Side-chain swaps in an antibody Fv designed against Sphingomonas toxin CcdB

Target, CcdB: MAQFDVYRTPDGQLILDCQADSLGFLGSRLVVPLMRLEEAPPRRARLNPMFDIEGERYAMVTQFAAALSRGALQTYIADLSAYRFDIIGAFDMMLTGV

Starting Fv: VH: QVQLVQSGAEVKKPGASVKVSCKASGYTDLFYYMHWVRQAPGQGLEWMGRIPWFSDYIKYAPRLQDRVTMTRDTSTSTVYMELSSLRSEDTAVYYCARQPFGIFAMLNNEAYWGQGTTVTVSS VL: DVVMTQSPLSLPVTLGQPASISCKSSQSVLTKYGNTWLNWFQQRPGQSPRRLIYKASNRASGVPDRFSGSGSGTDFTLKISRVEAEDVGVYYCMQDLYIPYTFGQGTRLEIK

Co-folded model of the target and the binder:
């Protein structure tokens, strides 16, 4: 598992693993839900970037970030490392409001 | 401990509407669906629909979709179910049930049910 | 709609003996990702329903280990290894893959 890997939960929700690779030794992972646009809360520009995954559009719902145990991330779907700046920018917005 | 408290019993005439409330108290997060399920006297359970706390992506049972409306009031942690054009076959106990989903179901997958609201439709 | 069919509908059981309830769905509730969207609920007399089993085989929090679920695709079973007096009530299977979500007719468990 690597930073910005996408997993599917048992309920079928996509989650984005945001944990830095250098912190992979921790027993927890910082994750963010990826929700289909129609199902997600209203998008806010920089806070909730959008990605195409397997032909569907998903919003990163940064305000719903949570910690999961390392073992909870089992069903790999995709890698979003190409969108690093968008993802980090969303966290910057969450933490600083700018 | 999450508790779901529903509004009291109602007696209605055919053709009227009923609005049942379901208030969540205790620890509440924003990442759940509130489901509505009804049970006619001596009968099984019928799912009516679900409303998420976090968006307007509401799903209704197709056979009820023309008569049911689900809304929420975030300031009071309350969900409402309104059923219009009541018929005698709508006489039932109406339950709200809270179900977390996605990552929050992985953290705590407990389902909570309200105590039920009896709605009686009689002429 | 997915039809959920339970058998038996009435299940008298001697205290301390095992019980088994069958549930069949009219179409598969297994996703291509291997998740099975089948639940079991218990409704004790005069009470709200309570979830016992989710995803076919996972016990909900606080549910005794004498309850177990199994099955896949269209055929599911709830087992109680040793029936206790507090287990009296109606048991429902439910699928939550396809809208509308649907319940079985219920199985009334009674002590005899």
């Amino acid at each position: 598992m690597a930073q910005f890997d996408v997993y599917r939960t048992p309920d079928g929700q996509l989650i984005l693993d945001c944990q830095a690779d250098s912190l992979g030794f921790l027993g927890s992972r910082l994750v963010v839900p990826l929700m289909r646009l129609e199902e997600a809360p209203p998008r806010r520009a920089r806070l909730n970037p959008m990605f195409d995954i397997e032909g569907e559009r998903y919003a990163m719902v940064t305000q719903f970030a949570a910690a999961l145990s390392r073992g909870a991330l089992q069903t790999y779907i995709a890698d979003l490392s190409a969108y690093r700046f968008d993802i980090i920018g969303a966290f910057d917005m969450m933490l600083t409001g700018v | 401990q999450v508790q779901l408290v529903q509004s009291g019993a109602e007696v209605k005439k055919p053709g009227a509407s009923v609005k049942v409330s379901c208030k969540a108290s205790g620890y509440t997060d924003l990442f759940y669906y509130m489901h509505w399920v009804r049970q006619a006297p001596g009968q099984g359970l019928e799912w009516m629909g679900r409303i998420p706390w976090f968006s307007d992506y509401i799903k209704y049972a197709p056979r009820l979709q023309d008569r049911v409306t689900m809304t929420r009031d975030t300031s009071t942690s309350t969900v409402y179910m309104e059923l219009s054009s009541l018929r005698s076959e709508d006489t039932a106990v109406y339950y709200c049930a809270r179900q977390p989903f996605g990552i929050f179901a992985m953290l705590n997958n407990e389902a909570y049910w309200g105590q039920g609201t009896t709605v009686t439709v009689s002429s | 709609d997915v039809v959920m069919t339970q058998s038996p509908l009435s299940l008298p059981v001697t205290l301390g003996q095992p019980a088994s309830i069958s549930c069949k769905s009219s179409q598969s509730v297994l996703t291509k990702y291997g998740n099975t969207w089948l639940n079991w609920f218990q409704q004790r007399p005069g009470q709200s329903p309570r979830r016992l089993i989710y995803k076919a085989s996972n016990r909900a929090s606080g549910v005794p280990d004498r309850f177990s679920g199994s099955g896949s695709g269209t055929d599911f079973t709830l087992k109680i290894s040793r029936v206790e007096a507090e287990d009296v009530g109606v048991y429902y299977c439910m699928q939550d893959l396809y809208i509308p979500y649907t319940f079985g007719q219920g199985t009334r468990l009674e002590i005899k």

Numbering is sequential along each chain. H: and L: mark the antibody's heavy and light chains, and unprefixed residues belong to CcdB. The site centres on a hydrophobic surface formed by strand residues Ile15, Pro33, Met35, Ala66 and Leu68 and loop residue Phe64. The heavy chain covers this surface and the acidic helical pair Glu38 and Glu39, while the light chain meets Arg8, Pro10 and Asp11.

Structures and binding outcomes alike are predictions, and nothing is measured. Each variant is compared with the parent sequence, the best design up to that point.

(1) H:p.Ile103Val and H:p.Met106Phe, both in CDR-H3, give a large predicted loss. In the parent sequence, H:Ile103 rests on Ile15 and Pro33, and H:Met106 on Thr9 and Leu68. The variant cannot be placed reliably on CcdB, and the effects of shortening one side chain and enlarging the other are inseparable.

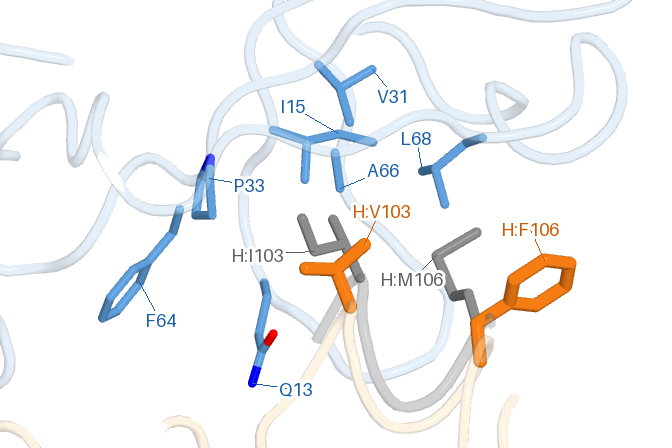
H:p.Ile103Val and H:p.Met106Phe near Ile15, Pro33 and Leu68, with old side chains gray, new ones orange and target residues blue. Here and below, any dashes link polar atoms that lie close in one sampled model; the text goes by what most predictions agree on, which may be fewer bonds.

(2) With H:p.Tyr57Lys in CDR-H2 and L:p.Asn35Tyr in CDR-L1, the variant comes out far behind in the prediction. H:Tyr57 originally lies against Glu38 and Glu39, while L:Asn35 contacts Pro10 and hydrogen-bonds to its backbone. No dependable arrangement emerges, and this comparison cannot apportion the loss.

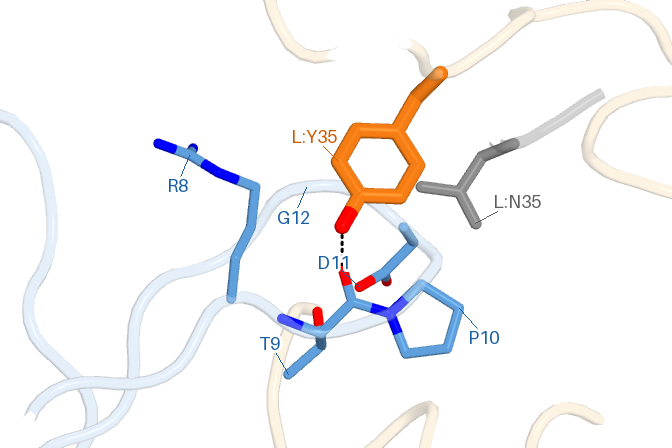
L:p.Asn35Tyr beside the target stretch from Arg8 to Gly12.

(3) H:p.Phe31Ile in CDR-H1 gives a large predicted gain and enters the parent sequence. Both side chains contact Phe64. Elsewhere, H:Phe101 gains Pro33 and L:Tyr33 gains Pro10, while H:Ile103 leaves Ile15 and L:Asn35 loses its bond to the Pro10 backbone. The smaller, branched residue may let the neighbouring loops settle more favorably.

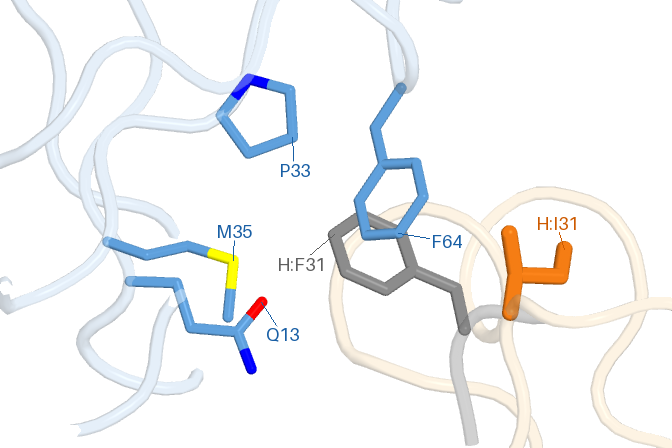
H:p.Phe31Ile with Pro33, Met35 and Phe64.

(4) For H:p.Phe54Leu in CDR-H2, the predicted effect is strongly negative. The original ring spans Met35, Pro41 and Phe64, whereas the leucine variant has no trustworthy placement. Hydrophobicity alone seems insufficient here, perhaps because bridging these residues takes a broad, flat side chain.

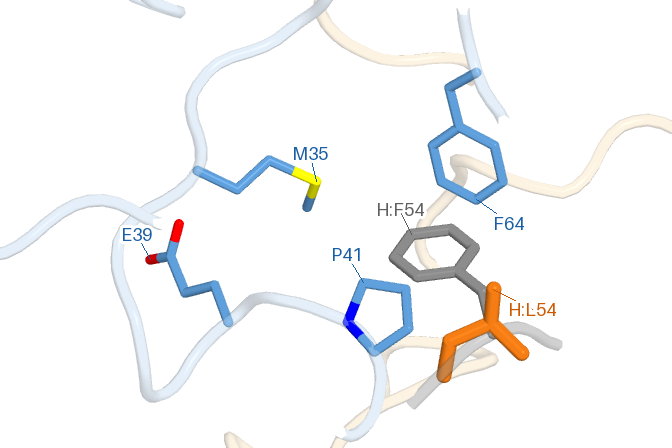
H:p.Phe54Leu among Met35, Pro41 and Phe64.

(5) H:p.Leu30Asp in CDR-H1 leaves the prediction essentially unchanged and is not retained. Leucine makes no consistent target contact, and aspartate only grazes Phe64, as might be expected of a tolerant peripheral position.

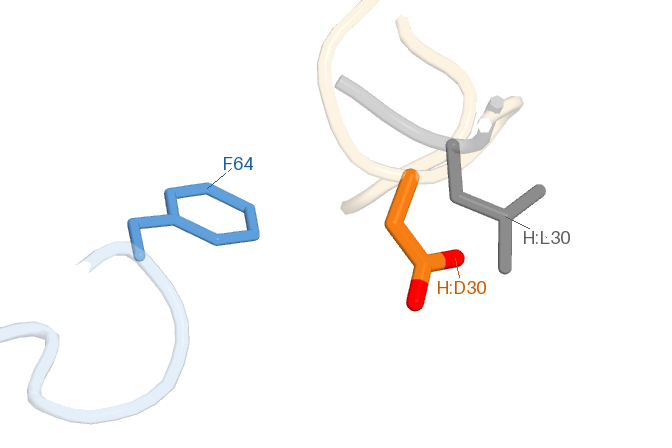
H:p.Leu30Asp near Phe64.

(6) With H:p.Phe101Asn in CDR-H3, the modelled interface deteriorates sharply. Packing against Pro33, Met35 and Phe64 gives way to a hydrogen bond with Gln13. The backbone bond to Gln13 shifts from H:Ile103 to H:Gly102, H:Ile103 gains Ile15 and Ala66, and L:Tyr33 loses Pro10. The new contacts apparently cannot replace the ring's hydrophobic coverage.

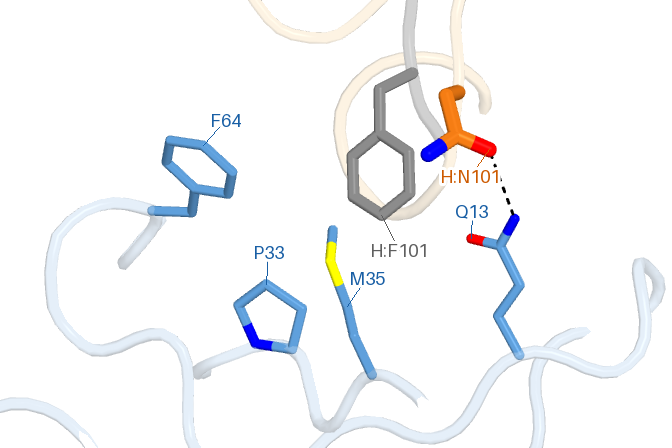
H:p.Phe101Asn with Gln13, Pro33, Met35 and Phe64.

(7) L:p.Asn35Thr comes out about level in the prediction, so the parent sequence stands. Asparagine at this stage contacts Pro10 and hydrogen-bonds to Asp11. Threonine bonds to the Pro10 backbone instead, and L:Tyr33 loses Pro10. One small polar residue seems able to stand in for another.

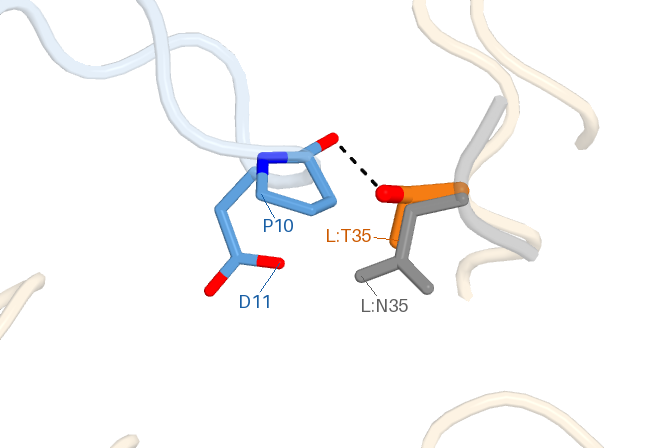
L:p.Asn35Thr beside Pro10 and Asp11.

(8) H:p.Tyr57Asp is far inferior by the score. Tyrosine lies along both glutamates and hydrogen-bonds to Glu38, whereas aspartate contacts only Glu39, bringing like charges together. H:Phe101 also loses Pro33, and H:Ile103 its Gln13 bond, among other shifts. Repulsion and the missing ring may both contribute.

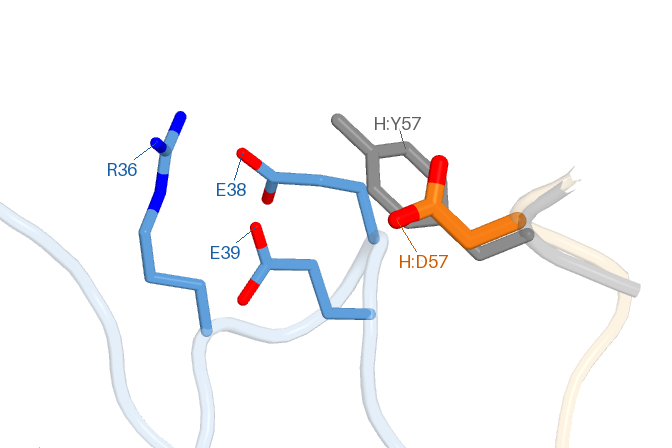
H:p.Tyr57Asp with Arg36, Glu38 and Glu39.

(9) H:p.Phe104Leu in CDR-H3 produces a large predicted loss. Phenylalanine sits against Phe64 and Ala66, but leucine holds no persistent contact. H:Ile103 gains Ile15 while H:Phe101 loses Pro33. The ring's reach is probably needed to meet this part of the surface.

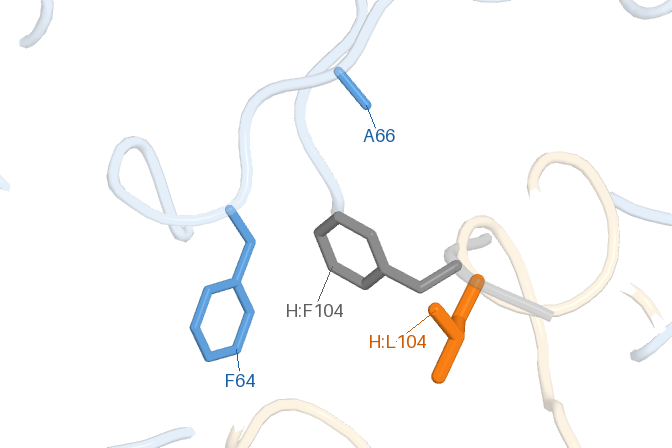
H:p.Phe104Leu near Phe64 and Ala66.

(10) The predicted effect of L:p.Asn35Leu is negative. Leucine touches Pro10 and Asp11 but cannot reproduce asparagine's hydrogen bond, and L:Tyr33 loses Pro10. Because the neutral threonine variant also lacks that last contact, lost polarity is the likelier cause.

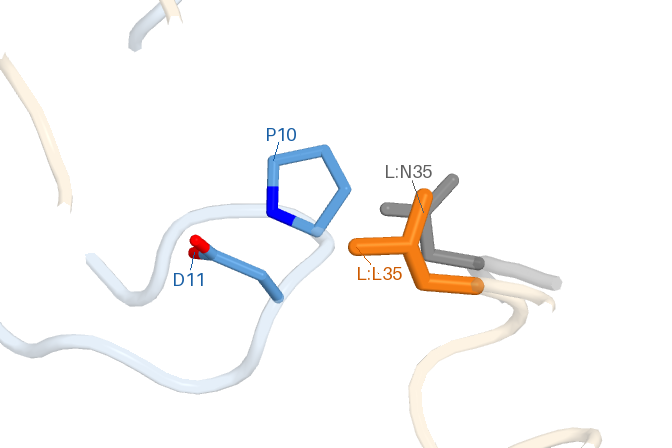
L:p.Asn35Leu beside Pro10 and Asp11.

(11) H:p.Met106Trp comes out behind in the prediction. Methionine brushes Thr9, Leu68 and Ala72, while tryptophan settles against Leu68 alone. The contacts do not clearly explain the loss, although a flexible chain may suit this spot better than a rigid indole.

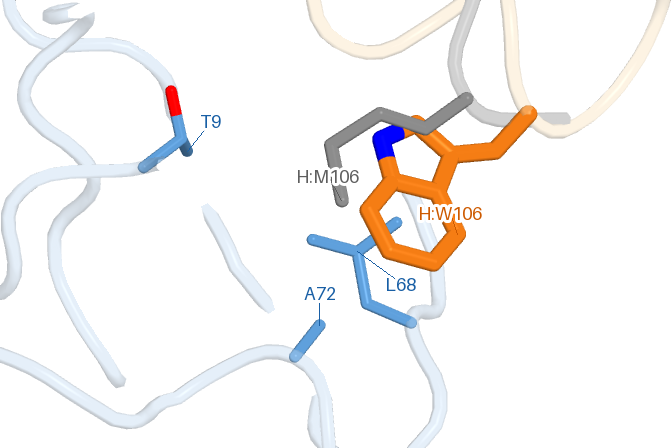
H:p.Met106Trp with Thr9, Leu68 and Ala72.

(12) L:p.Tyr33Asn in CDR-L1 brings a large predicted loss. Tyrosine hydrogen-bonds to Arg8 and lies across Arg8, Pro10 and Gly12, whereas asparagine scarcely reaches Arg8. The L:Asn35 bond to Asp11 also disappears. Added packing by H:Ser55 and H:Ile103 apparently fails to compensate.

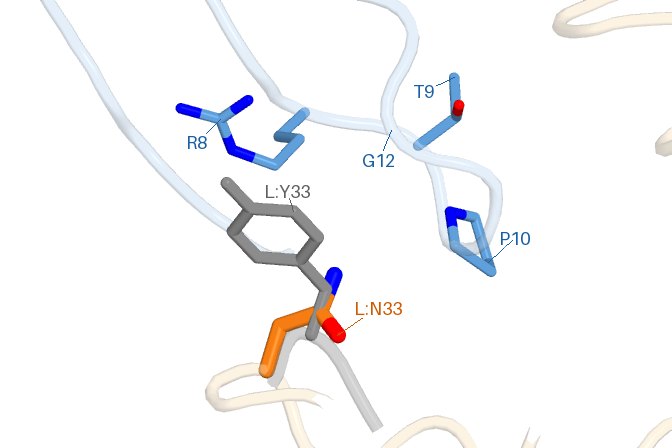
L:p.Tyr33Asn with Arg8, Pro10 and Gly12.

(13) When H:p.Tyr57Arg is combined with H:p.Phe104Tyr, the modelled interface deteriorates severely. The original residues contact the glutamate pair and the Phe64–Ala66 patch, respectively, but the new complex is too uncertain to read. Either the charged side chain or the added hydroxyl, or both, could be responsible.

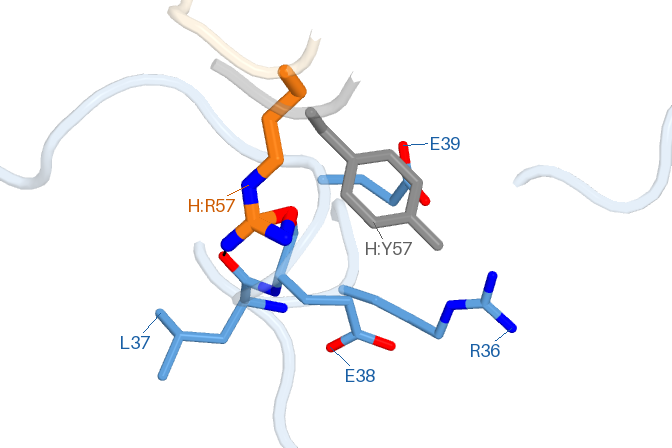
H:p.Tyr57Arg with Arg36, Leu37, Glu38 and Glu39.

(14) The pair H:p.Gly102Ser in CDR-H3 and L:p.Thr31Ile in CDR-L1 is inferior by the score. Serine packs against and hydrogen-bonds to Gln13, which glycine only skims, but H:Ile103 loses its backbone bond there. Isoleucine gives up threonine's bond to the Pro10 backbone for faint contact with Asp11 and Gly12, and L:Tyr33 loses Pro10 and Gly12. Neither swap is tested alone.

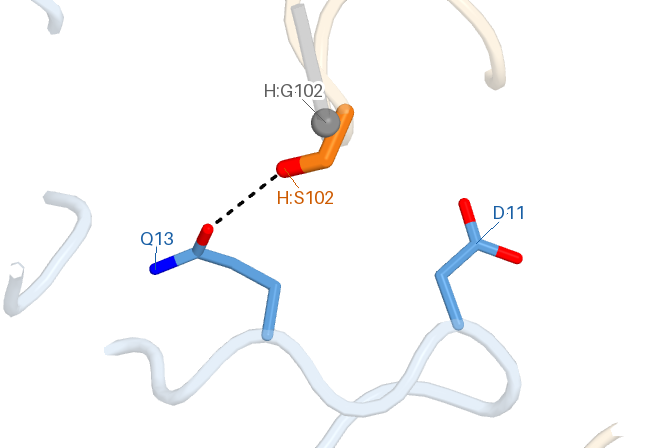
H:p.Gly102Ser near Asp11 and Gln13.

(15) H:p.Tyr57Lys on its own has a strongly negative predicted effect. Tyrosine's packing and Glu38 hydrogen bond are replaced by no reliable binding arrangement, so this swap could suffice to explain variant 2. Since aspartate and lysine both fare badly, the glutamates appear to favor the phenolic ring over either charge.

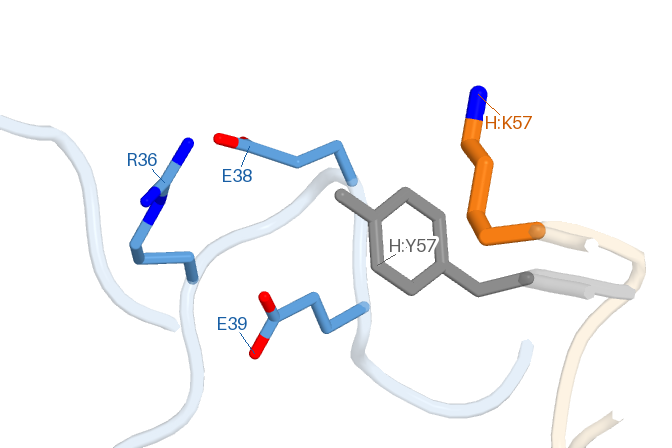
H:p.Tyr57Lys with Arg36, Glu38 and Glu39.

(16) H:p.Leu107Ile in CDR-H3 and L:p.Thr31Asn together come out ahead in the prediction, and both join the parent sequence. Isoleucine keeps leucine's contact with Leu68, and asparagine keeps threonine's hydrogen bond to the Pro10 backbone. These unchanged contacts neither explain the gain nor assign it to one swap.

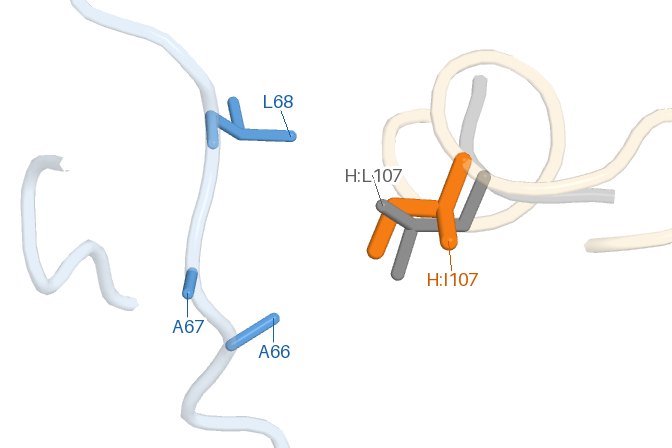
H:p.Leu107Ile with Ala66, Ala67 and Leu68.

(17) With L:p.Asn35Ser, the modelled interface improves, and the swap is carried forward. Serine, like asparagine, touches Pro10 and hydrogen-bonds to Asp11. A smaller donor may fit more easily against this loop, though the contacts themselves show no difference.

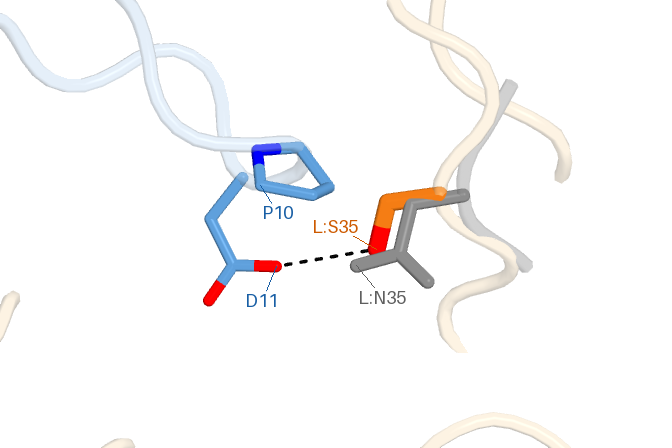
L:p.Asn35Ser beside Pro10 and Asp11.

(18) L:p.Ser35Trp results in a predicted loss. Tryptophan still meets Pro10 but forfeits the Asp11 bond, while L:Tyr33 loses Pro10 and H:Phe101 gains Gln13. As with leucine, bulk seems a poor substitute for a hydrogen bond to this loop.

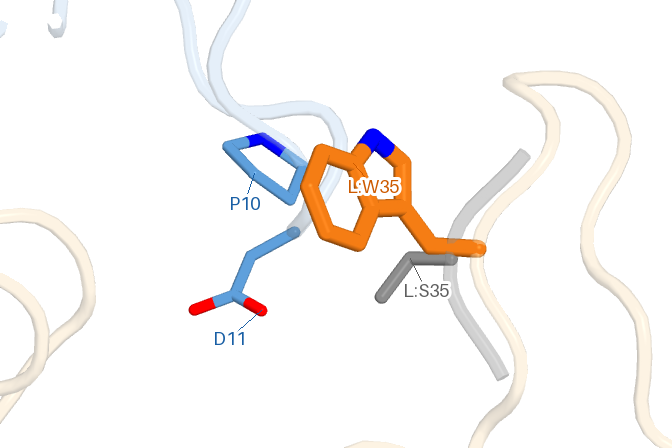
L:p.Ser35Trp beside Pro10 and Asp11.

The best design overall is variant 17, carrying H:p.Phe31Ile, H:p.Leu107Ile, L:p.Thr31Asn and L:p.Asn35Ser. It is far superior to the starting Fv by the score, and its interface is predicted with confidence.

Final Fv: VH: QVQLVQSGAEVKKPGASVKVSCKASGYTDLIYYMHWVRQAPGQGLEWMGRIPWFSDYIKYAPRLQDRVTMTRDTSTSTVYMELSSLRSEDTAVYYCARQPFGIFAMINNEAYWGQGTTVTVSS VL: DVVMTQSPLSLPVTLGQPASISCKSSQSVLNKYGSTWLNWFQQRPGQSPRRLIYKASNRASGVPDRFSGSGSGTDFTLKISRVEAEDVGVYYCMQDLYIPYTFGQGTRLEIK

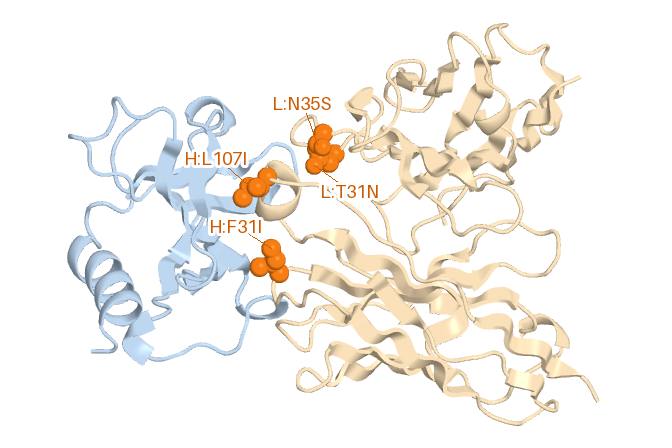
The whole final complex, with CcdB pale blue, the Fv pale orange and side chains that differ from the start as orange spheres.

Against CcdB, the predictions favor aromatic rings at H:54, H:101 and H:104 over the surface around Met35, Phe64 and Ala66, with the smaller isoleucine at H:31. H:Ile103, H:Met106 and H:Ile107 extend the packing to Pro33, Thr9 and Leu68. Tyrosines at H:57 and L:33 suit the charged flanks, meeting the glutamate pair and Arg8, respectively. The Pro10–Asp11 loop favors compact hydrogen-bonding residues, namely serine at L:35 and, on evidence from paired swaps only, asparagine at L:31. H:Ser55 bonds to the Glu39 backbone, L:Trp37 rests on Asp11 and L:Lys55 forms a salt bridge with Asp11, although none of these is varied. The predictions disfavor replacing the rings at H:54, H:101, H:104 or L:33 with smaller side chains, placing either charge at H:57, and introducing bulky hydrophobic residues at L:35 or tryptophan at H:106.